# Substitutions in a helical minibinder against a bacterial DUF2591 domain-containing protein

The surface covered by the binder was a stretch of β-strands and neighbouring loops on a bacterial DUF2591 domain-containing protein. It carried many acidic side chains, interspersed with aromatic and a few basic ones, and the 63-residue minibinder lay against it with two helices.

Target sequence: MGWEMHITRAESWSESETQPIGSEEWVQRVNQDEELAFDRRNGEFYALWKGQETCWLEWRDGEIYSKSPAEPLYCKMLEIAATLKAQVRDDDDRLYLLPGDLLNPSWATPEAKPSLMQKITGFFKK

Starting binder sequence: VELLERLVERALRATLYYRYVYYAYVDNPNATIAERRYWRRRFKRAVRTYNRVRRALRAARRQ

Modelled complex:
């Protein structure tokens, strides 16, 4: 099981329509990036990163999202967010700023509830 | 305040339920694009409701 990661201008990904990334902004961003290409079989705004079917990004309702991005795609999402003046957030709207935040989010503390990503990290470390 | 606390709890449970269902459709290779989009909309709606009732509770506690 994994989590969606969102590129959004809103404080909550669920409210991206109030501060939208335009579909035309997304199309332009994909067309200007040699690593991204639309895969129209999966919808008008569905793109693959480096031609890999597991590395997808889709724009819908004013945001761009993917599910359970591995660190390379997550870092690409940080890059895309910066160029679109947006931020990366998870399903709980937790803010991700740095490459290291995927495993050790800067907002996490010993007293904070751990994210699913932190629990997954704990299970895989031996 | 008590009613709002109960609504927040119910909205959280709904959010967790719709997240579970949506992800099951995302992981299902036989799910259609329409099915995935339907359940994503339901999940998004649940998240919005949860955020709204939490904001309402926070505002009510300040009064």
């Amino acid at each position: 099981m994994g989590w969606e990661m969102h590129i959004t201008r809103a404080e909550s990904w669920s409210e991206s329509e109030t501060q939208p990334i335009g579909s035309e902004e997304w199309v332009q961003r994909v067309n200007q990036d040699e690593e991204l290409a639309f895969d129209r079989r999966n919808g008008e705004f569905y793109a693959l990163w480096k031609g890999q079917e597991t590395c997808w990004l889709e724009w819908r309702d004013g945001e761009i999202y993917s599910k359970s991005p591995a660190e390379p795609l997550y870092c690409k999402m940080l890059e895309i967010a910066a160029t679109l003046k947006a931020q990366v957030r998870d399903d709980d709207d937790r803010l991700y700023l740095l490459p290291g935040d995927l495993l050790n989010p800067s907002w996490a503390t010993p007293e904070a509830k751990p994210s699913l990503m932190q629990k997954i990290t704990g299970f895989f470390k031996k | 305040v008590e009613l709002l606390e109960r609504l927040v709890e119910r909205a959280l449970r709904a959010t967790l339920y719709y997240r579970y269902v949506y992800y099951a459709y995302v992981d299902n290779p036989n799910a259609t694009i329409a099915e995935r989009r339907y359940w994503r909309r339901r999940f998004k709606r649940a998240v919005r409701t949860y955020n709204r009732v939490r904001r309402a509770l926070r505002a009510a506690r300040r009064q």

All structures and outcomes were computed rather than measured, the effect of each sequence change being inferred from how a predictive model rated the interface. Each mutant was made from, and compared with, the best design so far, termed the baseline. All substitutions were in the binder.

## 1. V26A+V47L

V26, in the first helix, grazed target K67, while V47, in the second, rested against target W13 and S14. The double mutant was predicted to bind more weakly and was discarded. A26 had no lasting contact, L47 kept the partners of the valine, and binder Y23 lost touch with target K67. Looser packing around that lysine may have contributed, but the substitutions could not be separated.

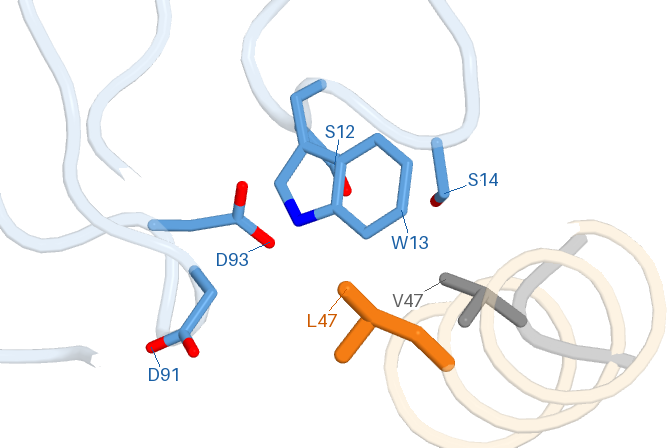
V47L beside target W13, S14 and D93, with the old side chain gray, the new one orange and target residues blue. Here and below, any dashes link polar atoms that lie close in one sampled model; the discussion ignores those that don't recur across predictions.

## 2. R19H

R19, in the first helix, lay against target W3. Histidine left predicted binding about the same and was not kept. H19 met target M1 and I120 instead, while binder Y23 lost its contact with target K67, so the gains and losses may have balanced.

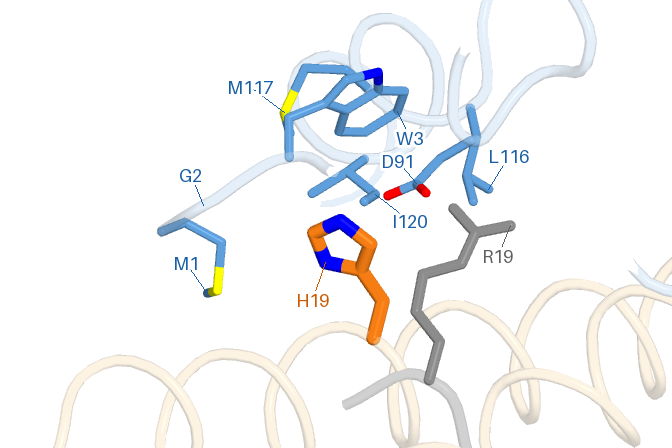
R19H with target M1, W3, D91 and I120.

## 3. Y23F

Y23, in the first helix, touched target M1, G2, W3, E4 and K67, and formed hydrogen bonds to D91 and the E4 backbone. The mutant was predicted to bind more tightly and became the baseline. F23 stayed against G2, W3, E4 and K67 but gave up M1 and the hydrogen bonds. The ring evidently mattered more than the hydroxyl, whose bonds may not have repaid the cost of removing it from water.

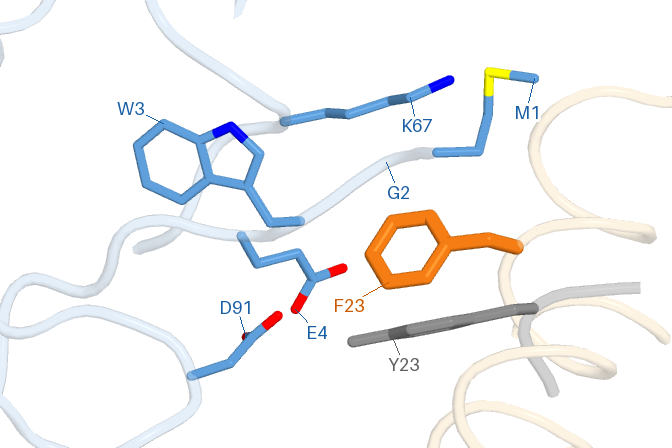
Y23F among target G2, W3, E4, K67 and D91.

## 4. W39E

W39, in the second helix, made no persistent contact with the target. Predicted binding was essentially unchanged with glutamate, and the baseline stood. E39 also stayed clear of the target, which probably explained why so different a side chain was tolerated.

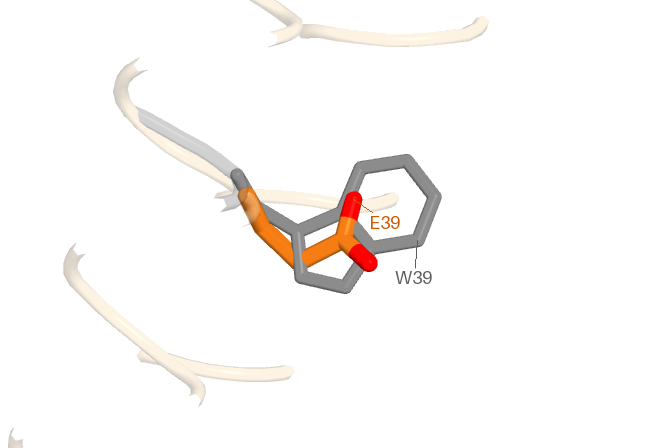
W39E, with no target residue near enough to be drawn.

## 5. E5N

E5, early in the first helix, had no regular partner on the target. The mutant was predicted to bind about as well as the baseline and was set aside. N5 found no partner either, suggesting that this charge lay outside the working interface.

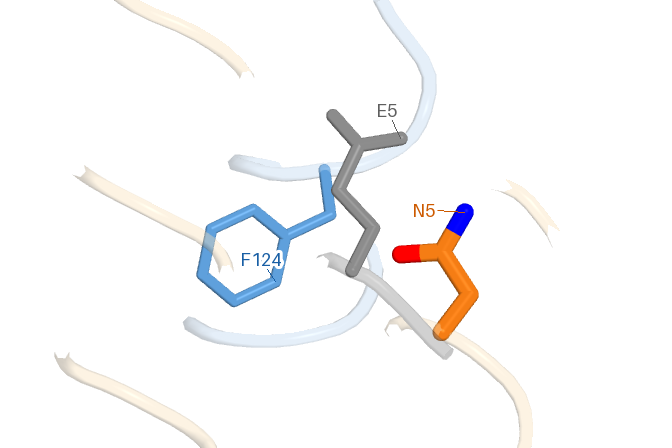
E5N with target F124.

## 6. R40G

R40, in the second helix, formed salt bridges with target E4 and E63 and leaned on Y65. With glycine, the binder was predicted to bind far more weakly, and the mutant was rejected. G40 merely brushed target R60. Binder R37 moved away from R60, while binder Y22 gained a hydrogen bond to it and binder R36 paired with target E58. These new contacts apparently could not replace an arginine bridging the acidic strand residues.

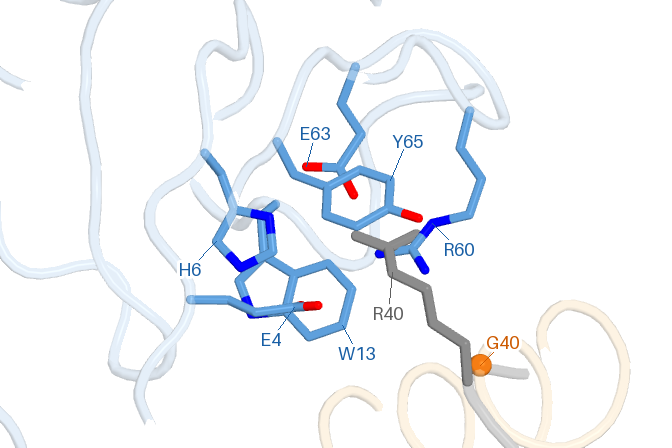
R40G with target E4, R60, E63 and Y65.

## 7. Y22H+K44H

Y22, in the first helix, lay against target E4 and hydrogen-bonded to it. K44, in the second, touched target W13 and S14 and formed a salt bridge with D61. The pair was predicted to bind much more weakly and was dropped.

H22 kept the hydrogen bond but not the packing. H44 remained against W13 and S14, lost the salt bridge, and took over the bond to the S14 backbone from binder R48, which paired with target E17. Binder R41 also approached the like-charged target R60. The loss could not be assigned to either histidine alone.

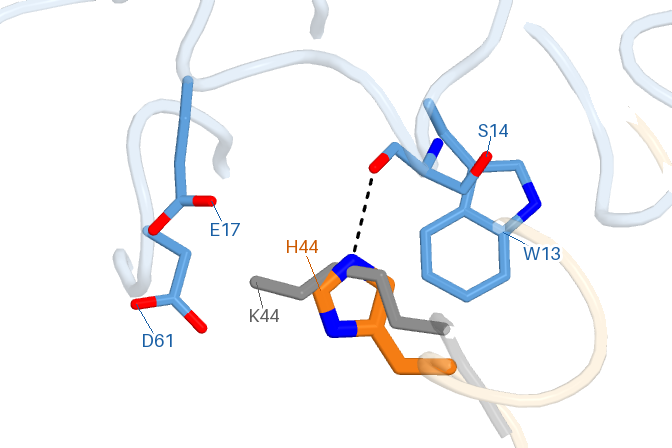
K44H with target W13, S14, E17 and D61.

## 8. Y22R

Here Y22, with its packing and hydrogen bond to target E4, was replaced on its own. The mutant was predicted to bind more weakly, so tyrosine stayed. R22 still lay against E4 and formed salt bridges with target E4 and D91, but binder F23 lost contact with E4. Complementary charge was therefore insufficient, perhaps because the tyrosine ring also helped to seat its neighbour.

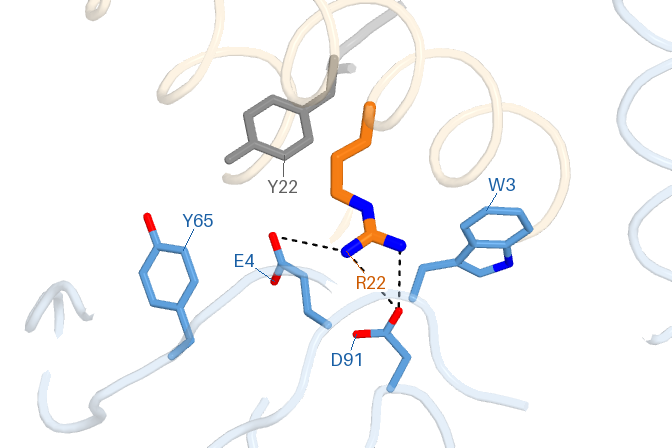
Y22R with target W3, E4, Y65 and D91.

## 9. F23T

F23 covered target G2, W3, E4 and K67. Threonine weakened predicted binding and was not adopted. T23 reached only G2. A short, branched side chain presumably could not span the patch that either aromatic residue had covered.

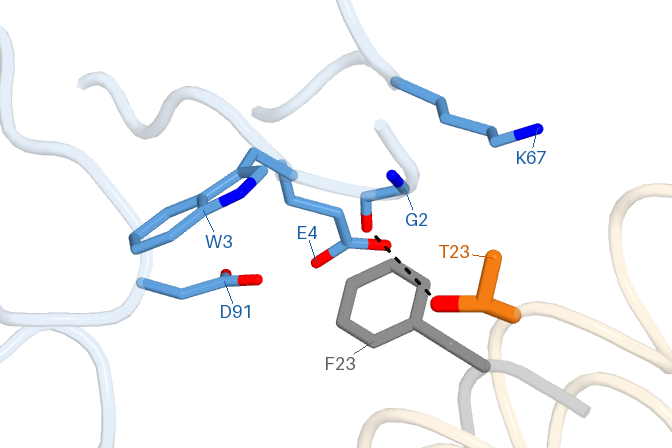
F23T with target G2, W3, E4 and K67.

## 10. R40S

This substitution removed the arginine that paired with target E4 and E63 and lay on Y65. The mutant was predicted to bind far more weakly and was discarded. It could not be placed reliably on the target, so no new contacts could be described. Serine, like glycine, lacked both length and charge, which supported an anchoring role for R40.

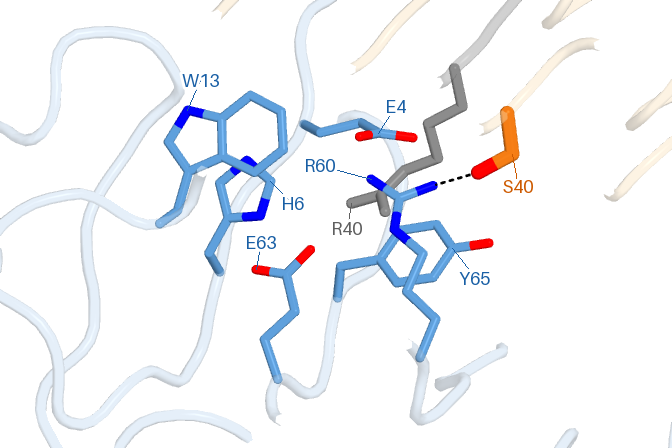
R40S with target E4, E63 and Y65.

## 11. R19E

In the current baseline, R19 formed a salt bridge with target D91 and a hydrogen bond to the G2 backbone. With the charge reversed, the binder was predicted to bind more weakly, and the baseline was retained. E19 lost those bonds and sat near D91, while binder F43 lost contact with that aspartate. Since histidine had been tolerated, repulsion was a likelier cause than the absence of arginine itself.

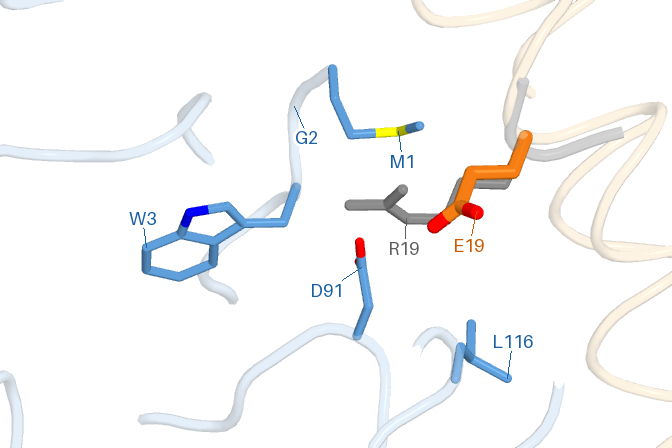
R19E with target M1, G2 and D91.

## 12. F43W

F43, in the second helix, rested on target W13 and D91. The tryptophan mutant was predicted to bind more tightly and was carried forward as the baseline. W43 kept these partners and also reached target E4, while binder R19 gained contact with target M1. The larger ring probably filled the space between the strand and the loops more completely.

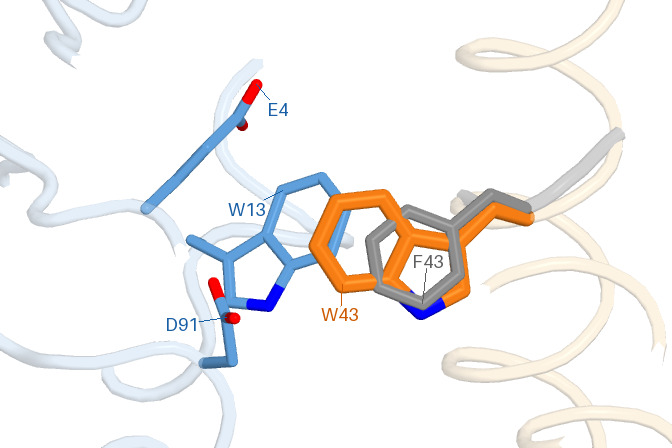
F43W with target E4, W13 and D91.

## 13. L12R

L12, in the first helix, touched target K119. Arginine made little difference to predicted binding and was not retained. R12 had no consistent contact, and binder L16 parted from target I120. Packing against this C-terminal region of the target thus seemed to contribute little.

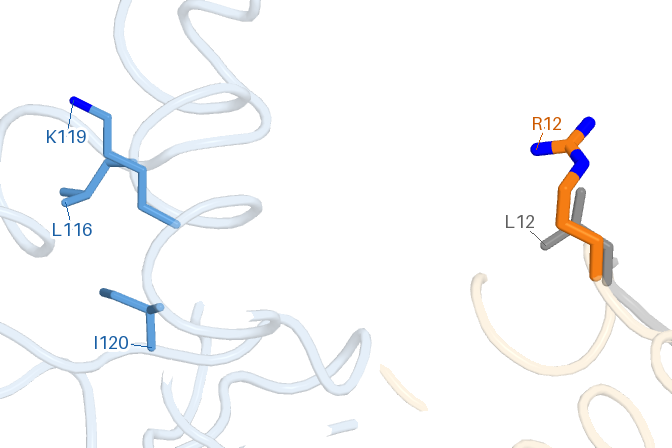
L12R with target L116, K119 and I120.

## 14. K44Q

K44 lay against target W13 and S14 and, in this baseline, formed salt bridges with E17 and D61. The mutant was predicted to bind about equally well, and lysine was kept. Q44 preserved the packing without the salt bridges. Binder R48 lost its bond to the target S14 backbone, but binder R41 paired with D61, possibly compensating for the missing charge.

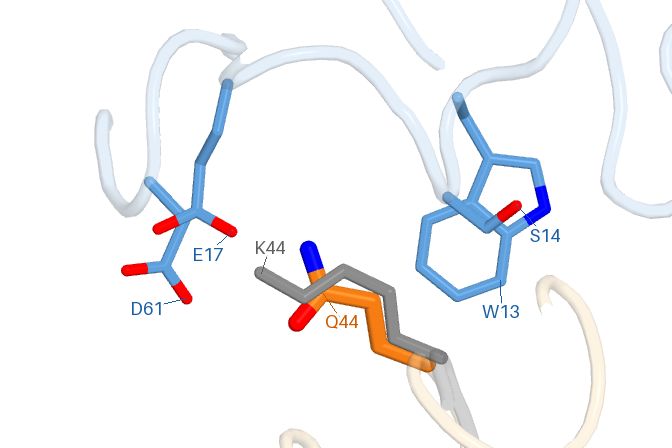
K44Q with target W13, S14, E17 and D61.

## 15. R19K+V47K

R19 touched target M1, bonded to the G2 backbone and paired with D91, while V47 lay against target W13 and S14. The double mutant was predicted to bind more tightly and replaced the baseline.

K19 kept M1 and the salt bridge, lying against D91 but losing the bond to G2. K47 retained the valine's contacts and added a hydrogen bond to the target D91 backbone and a salt bridge with D93. Binder N51 gained hydrogen bonds to target S14 and E15. Lysine plausibly suited position 47 because its hydrocarbon stem could cover W13 while its amine reached the acidic loop, although neither substitution was tested alone.

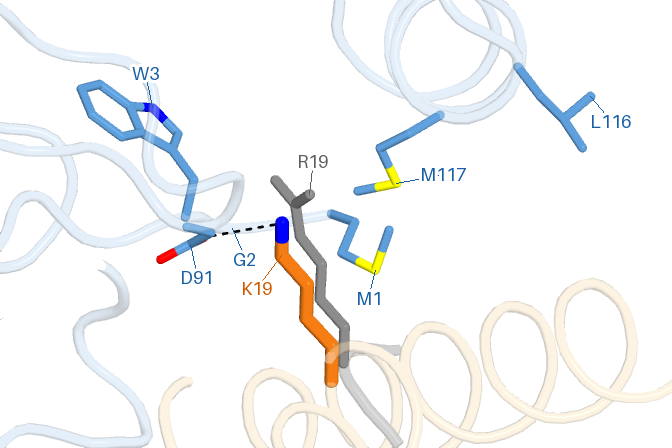
R19K with target M1, G2 and D91.

## 16. K19Y+R37M

K19 touched target M1 and paired with D91. R37, in the second helix, formed a salt bridge with target E58 while lying against the like-charged R60. The combination was predicted to bind more weakly and was rejected.

Y19 contacted target M1 and M117 and bonded to the G2 backbone, and M37 stayed against R60. Binder I33 lost target N42, and binder R55 gained a salt bridge with target E11. Losing the pairings with D91 and E58 may have outweighed any relief of repulsion, but the share of each substitution was unresolved.

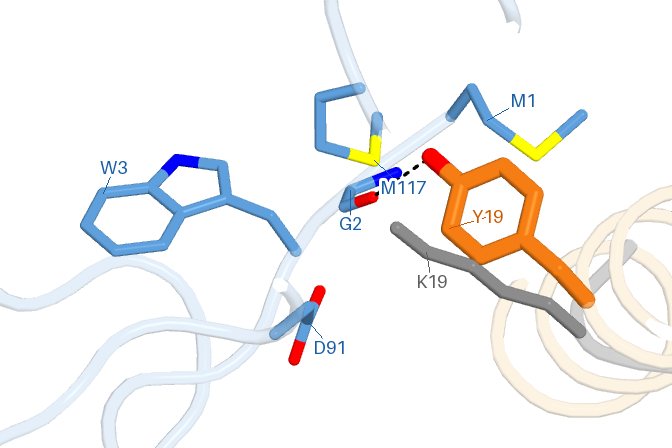
K19Y with target M1, G2, D91 and M117.

## 17. Y22M

Y22 still lay against target E4 and hydrogen-bonded to it. Weaker binding was predicted for the methionine mutant, which was not kept. M22 made only glancing contact with E4, and binder I33 lost target N42. Taken with the earlier replacements, this suggested that the position benefited from a large ring combined with a hydrogen-bond donor.

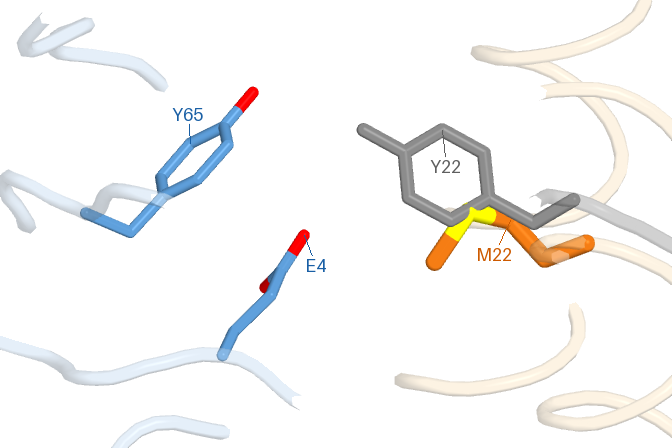
Y22M with target E4 and Y65.

## 18. L16A

L16, in the first helix, lay against target I120 and F124. Predicted binding hardly changed with alanine, and the baseline remained. A16 no longer held contact with the target, while binder N51 settled against target E15. As at position 12, hydrophobic contact with the target's C-terminal region appeared dispensable.

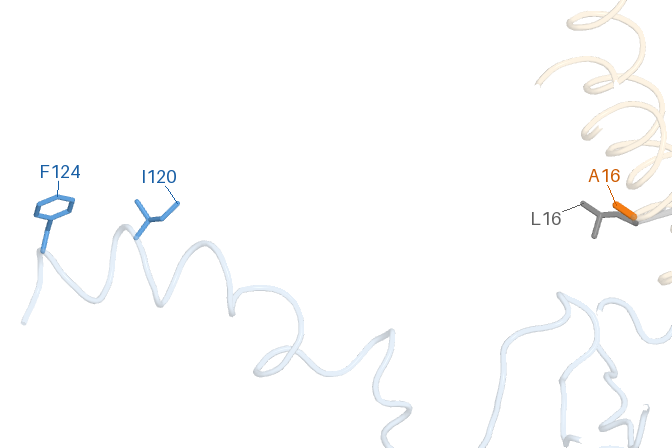
L16A with target I120 and F124.

## 19. K44R

K44 touched target W13 and S14 and paired with D61. The arginine mutant was predicted to bind about as tightly as the baseline and was not adopted. R44 kept these interactions, lay against D61 and added a salt bridge with target E17, as did binder R48. Given the similar result with glutamine, ion pairs here seemed to matter little, perhaps because they were exposed to water.

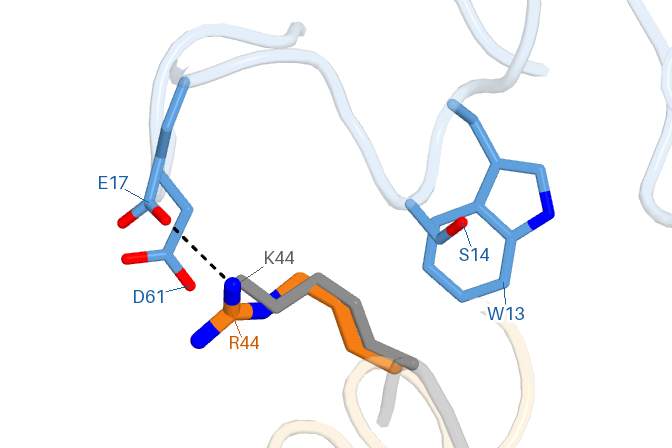
K44R with target W13, S14, E17 and D61.

## The best design and the requirements of the target

The best design was mutant 15, which carried R19K+Y23F+F43W+V47K relative to the start. It was predicted to bind far more tightly than the starting binder, and its interface was modelled with confidence.

Final binder sequence: VELLERLVERALRATLYYKYVYFAYVDNPNATIAERRYWRRRWKRAKRTYNRVRRALRAARRQ

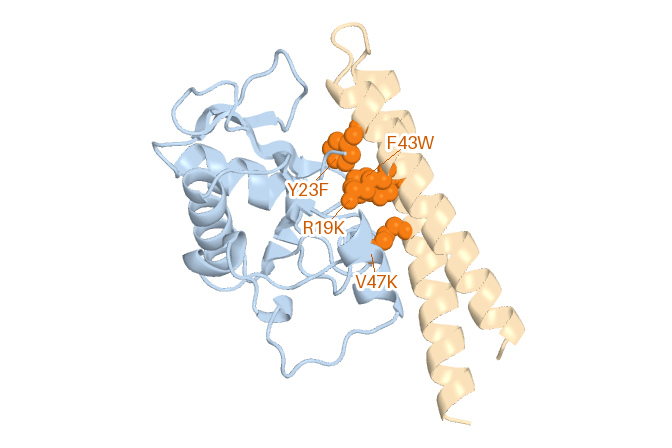
The final complex, with the target pale blue, the binder pale orange and side chains differing from the start as orange spheres.

The predictions favoured an aromatic centre supported by well-placed positive charges. Binder R40, spanning target E4 and E63, was the clearest anchor. Around target E4, the preferred binder residues were tyrosine at 22, phenylalanine at 23 and tryptophan at 43, the last also covering target W13. Lysines at 19 and 47, facing target D91 and D93, were favoured as a pair. Position 44 accepted glutamine or arginine beside target W13 and S14, and positions 5, 12, 16 and 39 tolerated the substitutions tried.

The predictions argued against small residues at 40 or 23, replacement of Y22, and an acidic side chain at 19. Additional hydrogen bonds or salt bridges were no guarantee of tighter predicted binding, and appeared most useful when the aromatic packing was preserved.